The target is a germin-like protein from Phaseoleae.

Target sequence: MPIPHYLHTKSIHPSSKMKMIHVLFLFALVSFTSHASVNDFCVADLKGPDSPSGYQCKPPNTVTVDDFVFSGFVAGNTTNTFNAALTSAFVTDFPGVNGLGVSVARLDIAKGGSIPMHTHPAATELLIMVEGQITAGFMTPTALYTKTLKPGDIMVFPQGQLHFQVNSGNGKATAFLAFSSANPGAQLLDLLLFGNTLPSDLVAQTTFLDVAQVKKVKARFGGRG

Starting minibinder sequence: MTKREYEIKDLEFRIAKTQAKIDALEAKQAAGTITDVEMFKLIQNRNRLDNLQARLAEVKAQG

In silico complex, binder last:
């Protein structure tokens, strides 16, 4: 039974060529719009709401080189109960990092000072040791990782892990911090346990602390219950 | 609105927001109810305010 040459050629070759041309044109159009719609940056409009995906971009015609420069990365005032200061360049301080997956801070710790146990829910942290001596560490369910850091050392604190920094030297300590998020967040363990109205009996039951000690620490952090 | 005018308004907004946080914490300090963590935040926000004010002055001097 002869296959009609005309029908086989008409239904396959012309239709395939027309679809291929449309696909190539559509691919070229998508390539153009993808390049045109991909911003090299999204400088935060801080008047808008924060979201898990960051801030909305400010109008492109308002962007200047100064949006990408943070000035004032200098020592903070360490005269406080922690004897420590954080000079942050997160997205709220440095709108140019919005959506870029990075931010920085400067950590200054006076003799006897510390940064209490905390986590960054949104970021991995690098600590770059600049001056003095810091003992820092983090823990997992199975191990503790601590080190006394000297100038030139770098330590990583994986995202979400509880960690701390303590000035273990005889003078001031300085470190630079880098984060894998423009807005790393922070959850201080003492605030989460003792800085709210969760009843002291529930805190004691879930931490195995004495209830009297829980109430005493809550008074220090402004908690009730 | 020019780029410079936008930047001035943006910095003024950020200054006002930072000042409001400082005012609330200073009220707690004056009342004797400020916590150690709140005192740390107060000092951090004072540093932020100083940086923002220096930046605003720099932007105004450029024009």
């Amino acid at each position: 039974m002869p296959i009609p040459h005309y029908l086989h050629t008409k239904s396959i070759h012309p239709s395939s060529k027309m679809k291929m041309i449309h696909v190539l044109f559509l691919f070229a159009l998508v390539s153009f719009t993808s390049h045109a719609s991909v911003n090299d940056f999204c400088v935060a409009d801080l008047k808008g709401p924060d979201s898990p995906s960051g801030y909305q971009c400010k109008p492109p015609n308002t962007v200047t080189v100064d949006d990408f420069v943070f000035s004032g990365f200098v020592a903070g005032n360490t005269t406080n109960t922690f004897n420590a200061a954080l000079t942050s360049a997160f997205v709220t301080d440095f709108p140019g990092v919005n959506g870029l997956g990075v931010s920085v801070a400067r950590l200054d710790i006076a003799k006897g000072g510390s940064i209490p146990m905390h986590t960054h829910p949104a970021a991995t942290e690098l600590l770059i040791m600049v001056e003095g001596q810091i003992t820092a560490g983090f823990m997992t369910p199975t191990a503790l990782y601590t080190k006394t850091l000297k100038p030139g050392d770098i330590m990583v604190f994986p995202q979400g892990q509880l960690h701390f920094q303590v000035n273990s030297g005889n003078g001031k300590a300085t470190a630079f911090l880098a984060f894998s998020s423009a807005n790393p967040g922070a959850q201080l363990l003492d605030l989460l346990l003792f800085g709210n109205t969760l009843p002291s009996d529930l805190v004691a039951q879930t931490t195995f602390l004495d209830v009297a000690q829980v109430k005493k620490v809550k008074a220090r952090f402004g908690g009730r219950g | 609105m020019t780029k410079r005018e936008y930047e001035i308004k943006d910095l003024e907004f950020r200054i006002a927001k930072t000042q409001a946080k400082i005012d609330a914490l200073e009220a707690k300090q004056a009342a004797g109810t400020i916590t150690d963590v709140e005192m740390f935040k107060l000092i951090q926000n004072r540093n932020r305010l100083d940086n923002l004010q220096a930046r605003l002055a720099e932007v105004k001097a450029q024009g």

Every structure and outcome here comes from computation, not from an experiment.

The starting design, the first template, has no reliably modelled position on the target. What does Phe40Thr, in the binder's second helix, do to the interaction?

Prediction: It loosens the modelled interaction. The candidate cannot be placed reliably either, so contacts offer no explanation.

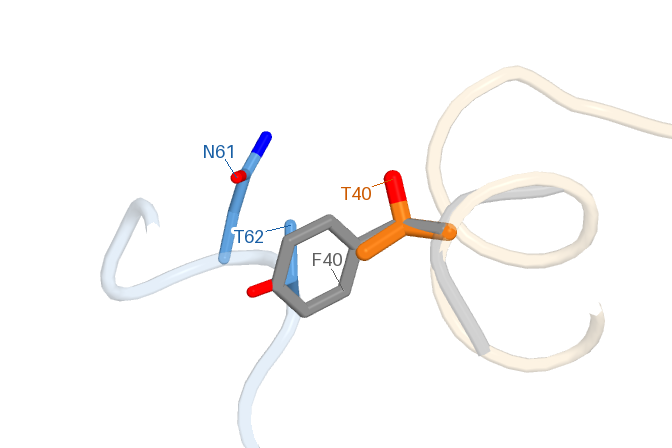
Phe40Thr near target Asn61 and Thr62, with the old binder overlaid on the new pose (old side chain gray, new orange, target residues blue). Each close-up shows one of several predicted models, with close polar atoms joined by dashes; some don't hold up in repeat predictions, and the text doesn't count them.

Binder Gln44, also in helix 2, has no dependable contacts in the template. Does Gln44Asp favor or disfavor binding?

Prediction: It disfavors predicted binding. The placement remains uncertain, as does the cause.

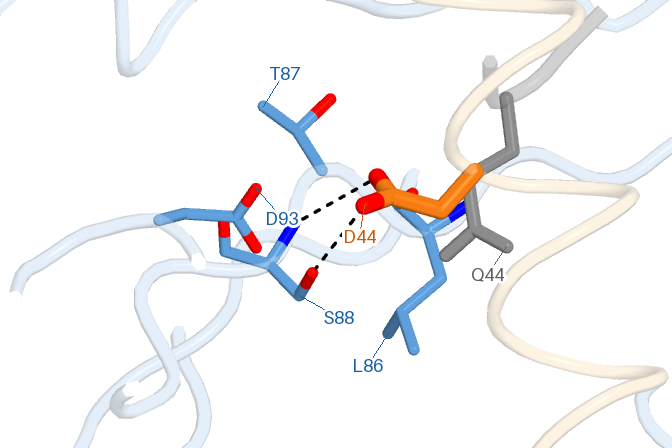
Gln44Asp with target Leu86, Thr87, Ser88 and Asp93.

In helix 1, the partners of binder Tyr6 are likewise uncertain. Does Tyr6Thr reduce binding?

Prediction: Yes, computed binding falls. There is again no trustworthy structure to say why.

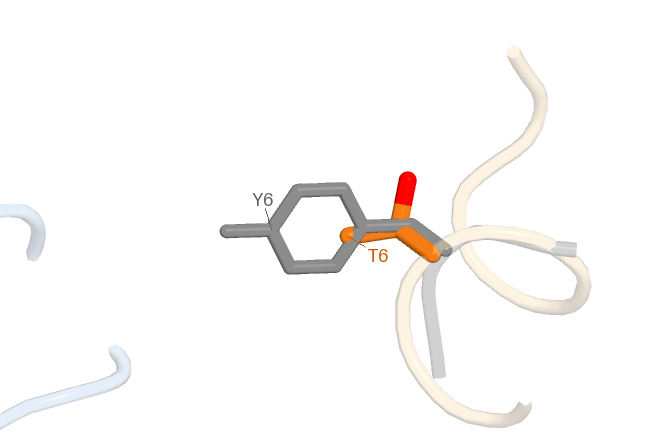
Tyr6Thr, with the old binder overlaid on the new pose and no target residue near enough to draw.

Does Met39His, at a helix 2 position whose contacts are also unresolved, push affinity up or down?

Prediction: Expected affinity goes sharply up, and this candidate becomes the template. The binder now has a credible placement, with His39 against target Asn80. A polar ring may suit that amide better than flexible, greasy methionine does.

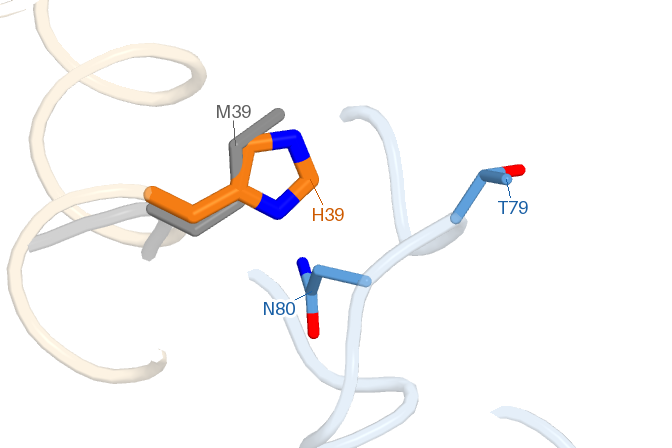
Met39His beside target Thr79 and Asn80.

Binder Asp10, in helix 1, just grazes target Lys47. Asp10Gln: keep or toss?

Prediction: Toss; modelled binding worsens greatly, and the placement becomes unreliable. Aspartate's negative charge may attract the lysine even with little direct contact, a pull that neutral glutamine would lose.

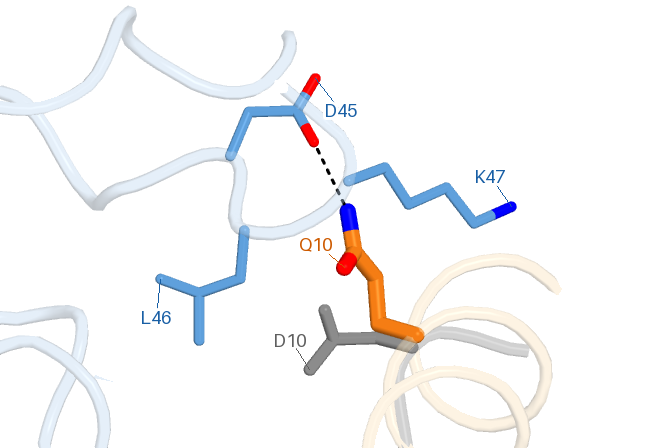
Asp10Gln with target Asp45, Leu46 and Lys47.

Thr35, in the binder's loop, brushes target Phe221 and Gly222. How does Thr35Asp affect binding?

Prediction: It severely impairs computed binding. With the complex now uncertain, no new contacts can be read, though a charge may be unwelcome beside the target's nonpolar ring.

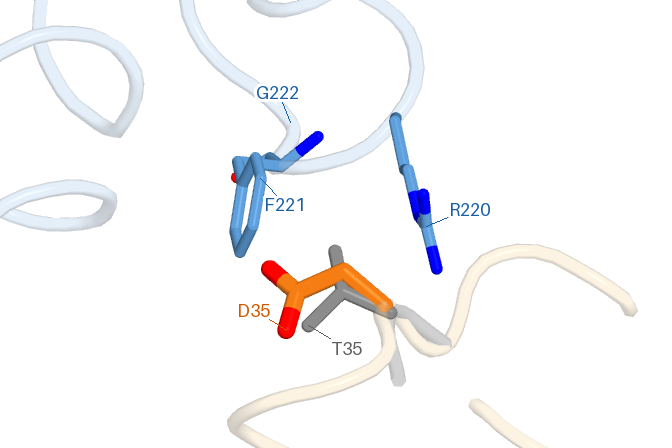
Thr35Asp near target Arg220, Phe221 and Gly222.

Binder Ile43, in helix 2, rests against target Asn77. What does Ile43Ser do to the interaction?

Prediction: It tightens the modelled interaction and joins the template. Ser43 hydrogen-bonds to the target's Asn77 backbone and to Asn80, suggesting that a small hydroxyl suits this polar loop. Binder His39 and the Asp36 backbone gain hydrogen bonds to target Thr81. In exchange, Asp36 loses its earlier Thr81 bond and its contact with target Phe82, and binder Phe40 leaves target Ala85.

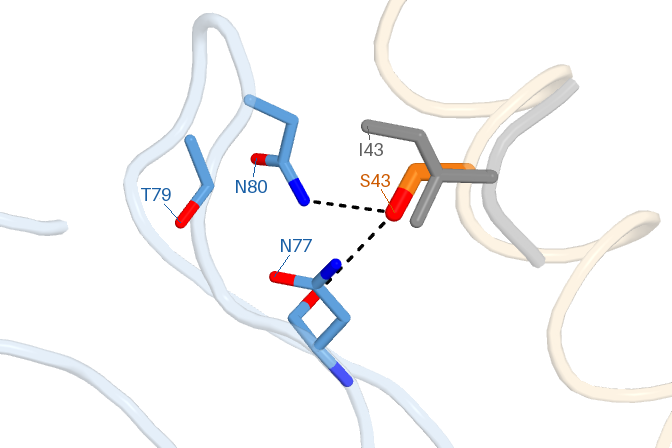
Ile43Ser beside target Asn77, Thr79 and Asn80.

Further along helix 2, binder Asn51 hydrogen-bonds to the backbone of target Ser71. Does Asn51Asp favor or disfavor binding?

Prediction: It strongly disfavors predicted binding. Asp51 touches target Gly72 but loses the bond, perhaps because a carboxylate cannot donate a hydrogen as an amide can. New contacts from binder Phe40 to target Ala85 and Ile115 do not compensate.

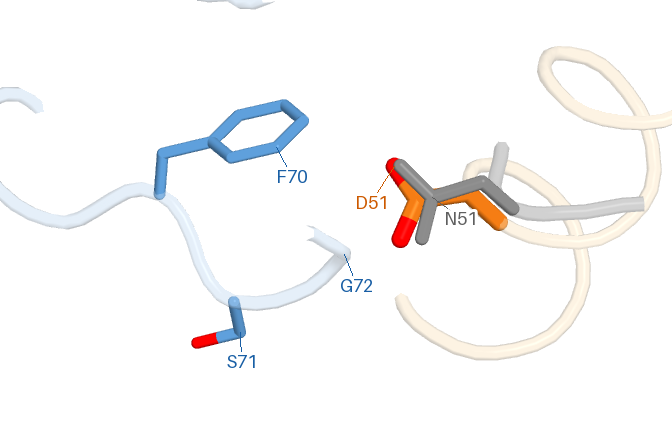
Asn51Asp with target Phe70, Ser71 and Gly72.

Binder Phe13, in helix 1, lies against target Leu46 and Lys47. Does Phe13Trp reduce binding?

Prediction: No, computed binding roughly holds. Tryptophan meets the same residues, so its larger ring seems to add little. The template keeps Phe13.

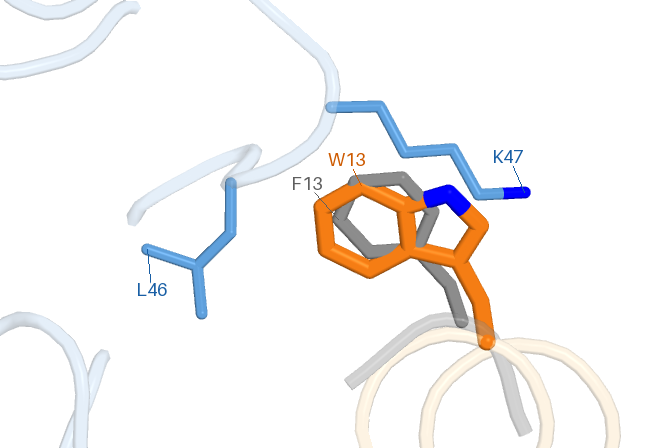
Phe13Trp against target Leu46 and Lys47.

Binder Asn47, in helix 2, contacts target Gly76. Does Asn47Phe push affinity up or down?

Prediction: Expected affinity goes far down. The ring reaches target Val74 and Thr87 as well as Gly76, but binder Ser43 loses its bond to the target's Asn77 backbone. The added bulk may wedge these polar partners apart.

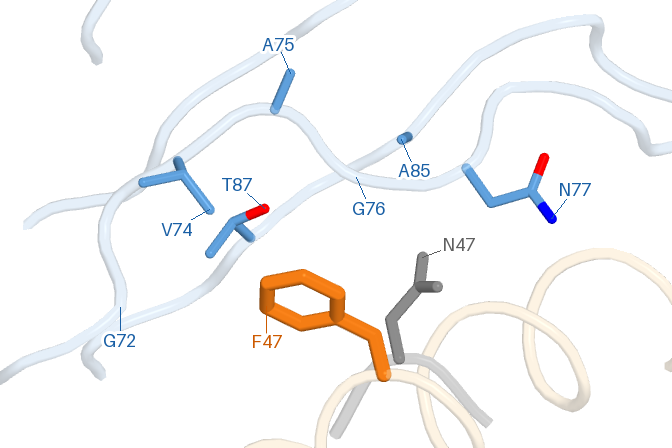
Asn47Phe among target Gly72, Val74, Ala75, Gly76, Asn77, Ala85 and Thr87.

Binder Glu7, in helix 1, sits near target Asp66, which is also negative. Glu7Arg: keep or toss?

Prediction: Keep; modelled binding improves, making this the template. Arg7 forms a salt bridge with Asp66, plausibly turning repulsion into attraction. Binder Arg55 also gains a hydrogen bond to the backbone of target Ser71, which may contribute.

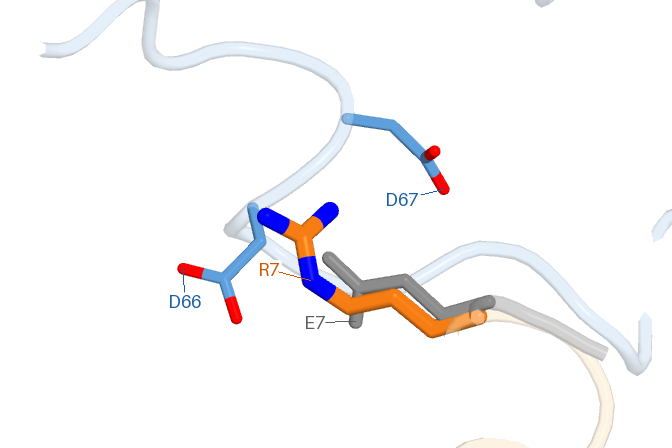
Glu7Arg near target Asp66 and Asp67.

Binder Asn51 still bonds to the target's Ser71 backbone. How does Asn51His affect binding?

Prediction: It impairs computed binding, though less than aspartate does. His51 keeps the bond and touches target Phe70 and Gly72, so the contacts do not explain the drop. The site may prefer a donor of asparagine's size and shape.

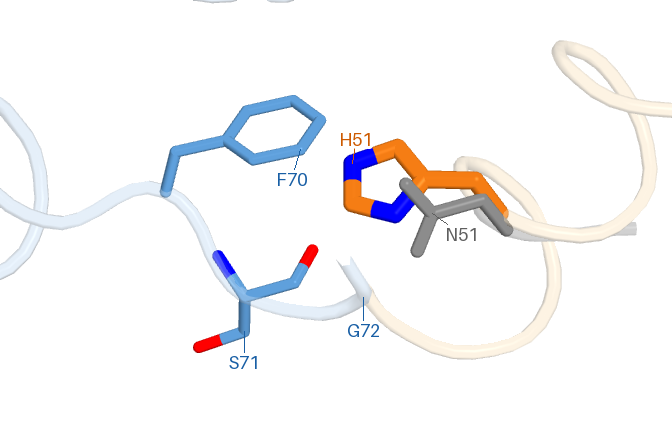
Asn51His with target Phe70, Ser71 and Gly72.

Binder Asp36, in helix 2, forms a salt bridge with target Arg220 and bonds through its own backbone to target Thr81. What does Asp36Phe do to the interaction?

Prediction: Nothing notable; the modelled interaction holds, and the template keeps Asp36. Phe36 retains the Thr81 bond, lies against target Phe82, Arg220 and Phe221, and adds a backbone-to-backbone bond with Arg220. These gains seem to offset losing the salt bridge, binder Phe40's contact with target Ala84, and binder Gln44's bond to target Leu86.

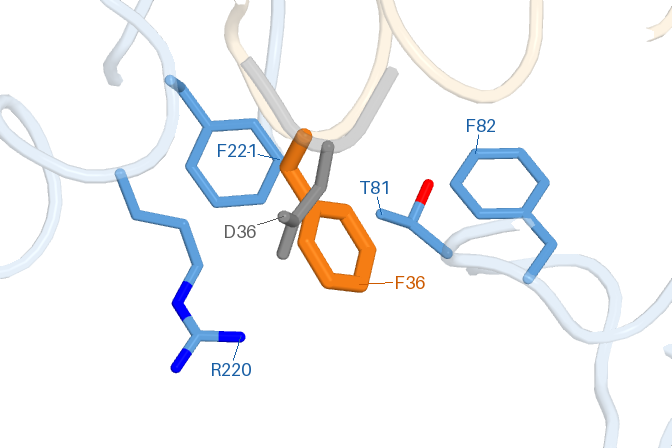
Asp36Phe among target Thr81, Phe82, Arg220 and Phe221.

In the current template, binder Tyr6 rests on target Lys58, Pro59 and Thr62. Does Tyr6Lys favor or disfavor binding?

Prediction: It disfavors predicted binding. Lys6 reaches only Thr62, which binder Lys3 no longer touches. Since threonine also fares worse here, the broad aromatic ring probably matters.

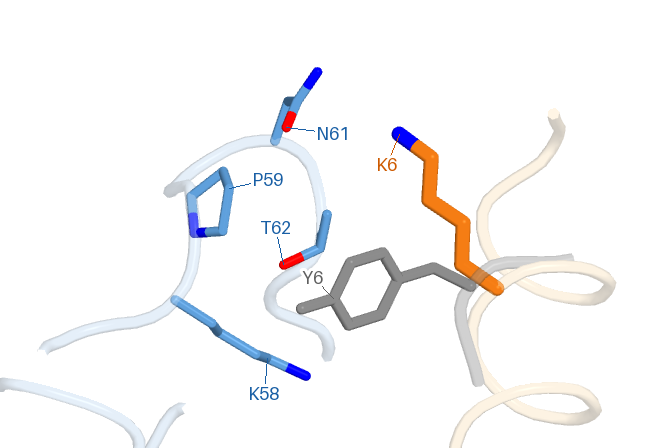
Tyr6Lys near target Lys58, Pro59, Asn61 and Thr62.

Binder Phe40 now nestles against target Phe82 and Ala84. Does Phe40Val reduce binding?

Prediction: Yes, computed binding drops. Val40 touches target Asn80 and Phe82 but misses Ala84. Binder Asp36 and Ser43 lose hydrogen bonds to target Thr81 and Asn80 respectively, and binder His39 no longer rests on Thr81. Valine, like threonine, may be too small to fill this nonpolar patch.

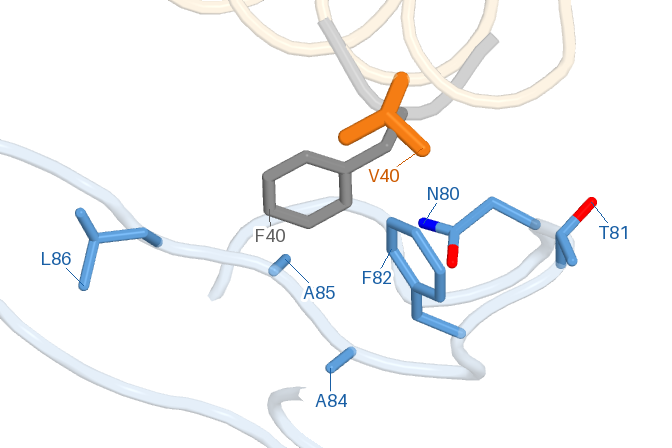
Phe40Val with target Asn80, Thr81, Phe82, Ala84, Ala85 and Leu86.

The best design combines Met39His, Ile43Ser and Glu7Arg. It ranks far above the start, with a confidently predicted interface.

Final sequence: MTKREYRIKDLEFRIAKTQAKIDALEAKQAAGTITDVEHFKLSQNRNRLDNLQARLAEVKAQG

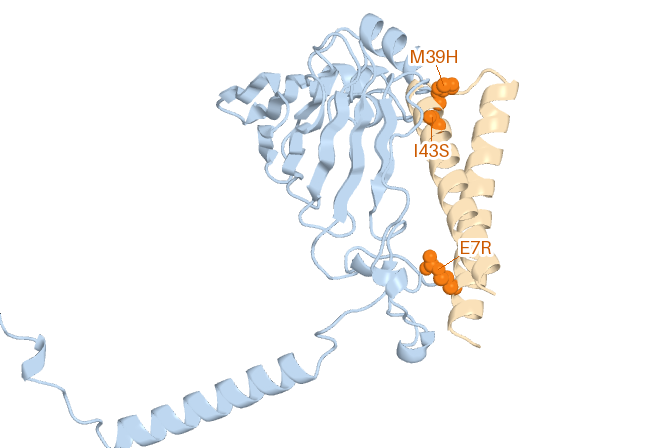
The final complex, with the target pale blue, the binder pale orange and the changed side chains as orange spheres.

The predictions favor a binder whose second helix offers polar side chains to the target loop spanning Asn77 to Thr81: histidine at 39, which brings the largest gain, and a small hydroxyl at 43. On that helix they also prefer an aromatic ring at 40 and neutral amides at 44 and 51, which bond to the backbones of target Leu86 and Ser71. On helix 1 they favor an aromatic ring at 6, a positive charge at 7 facing target Asp66, and a negative charge at 10 near target Lys47.

Binder Val37 on a hydrophobic patch, and Arg14 and Arg48 at target Asp93, also support the modelled interface, though no candidate tests them. Binder position 13 accepts phenylalanine or tryptophan, and 36 accepts aspartate or phenylalanine. The predictions argue against aspartate at binder positions 35, 44 and 51, a bulky ring at 47 or 51, removing the charge at 10, and giving up the rings at 6 and 40.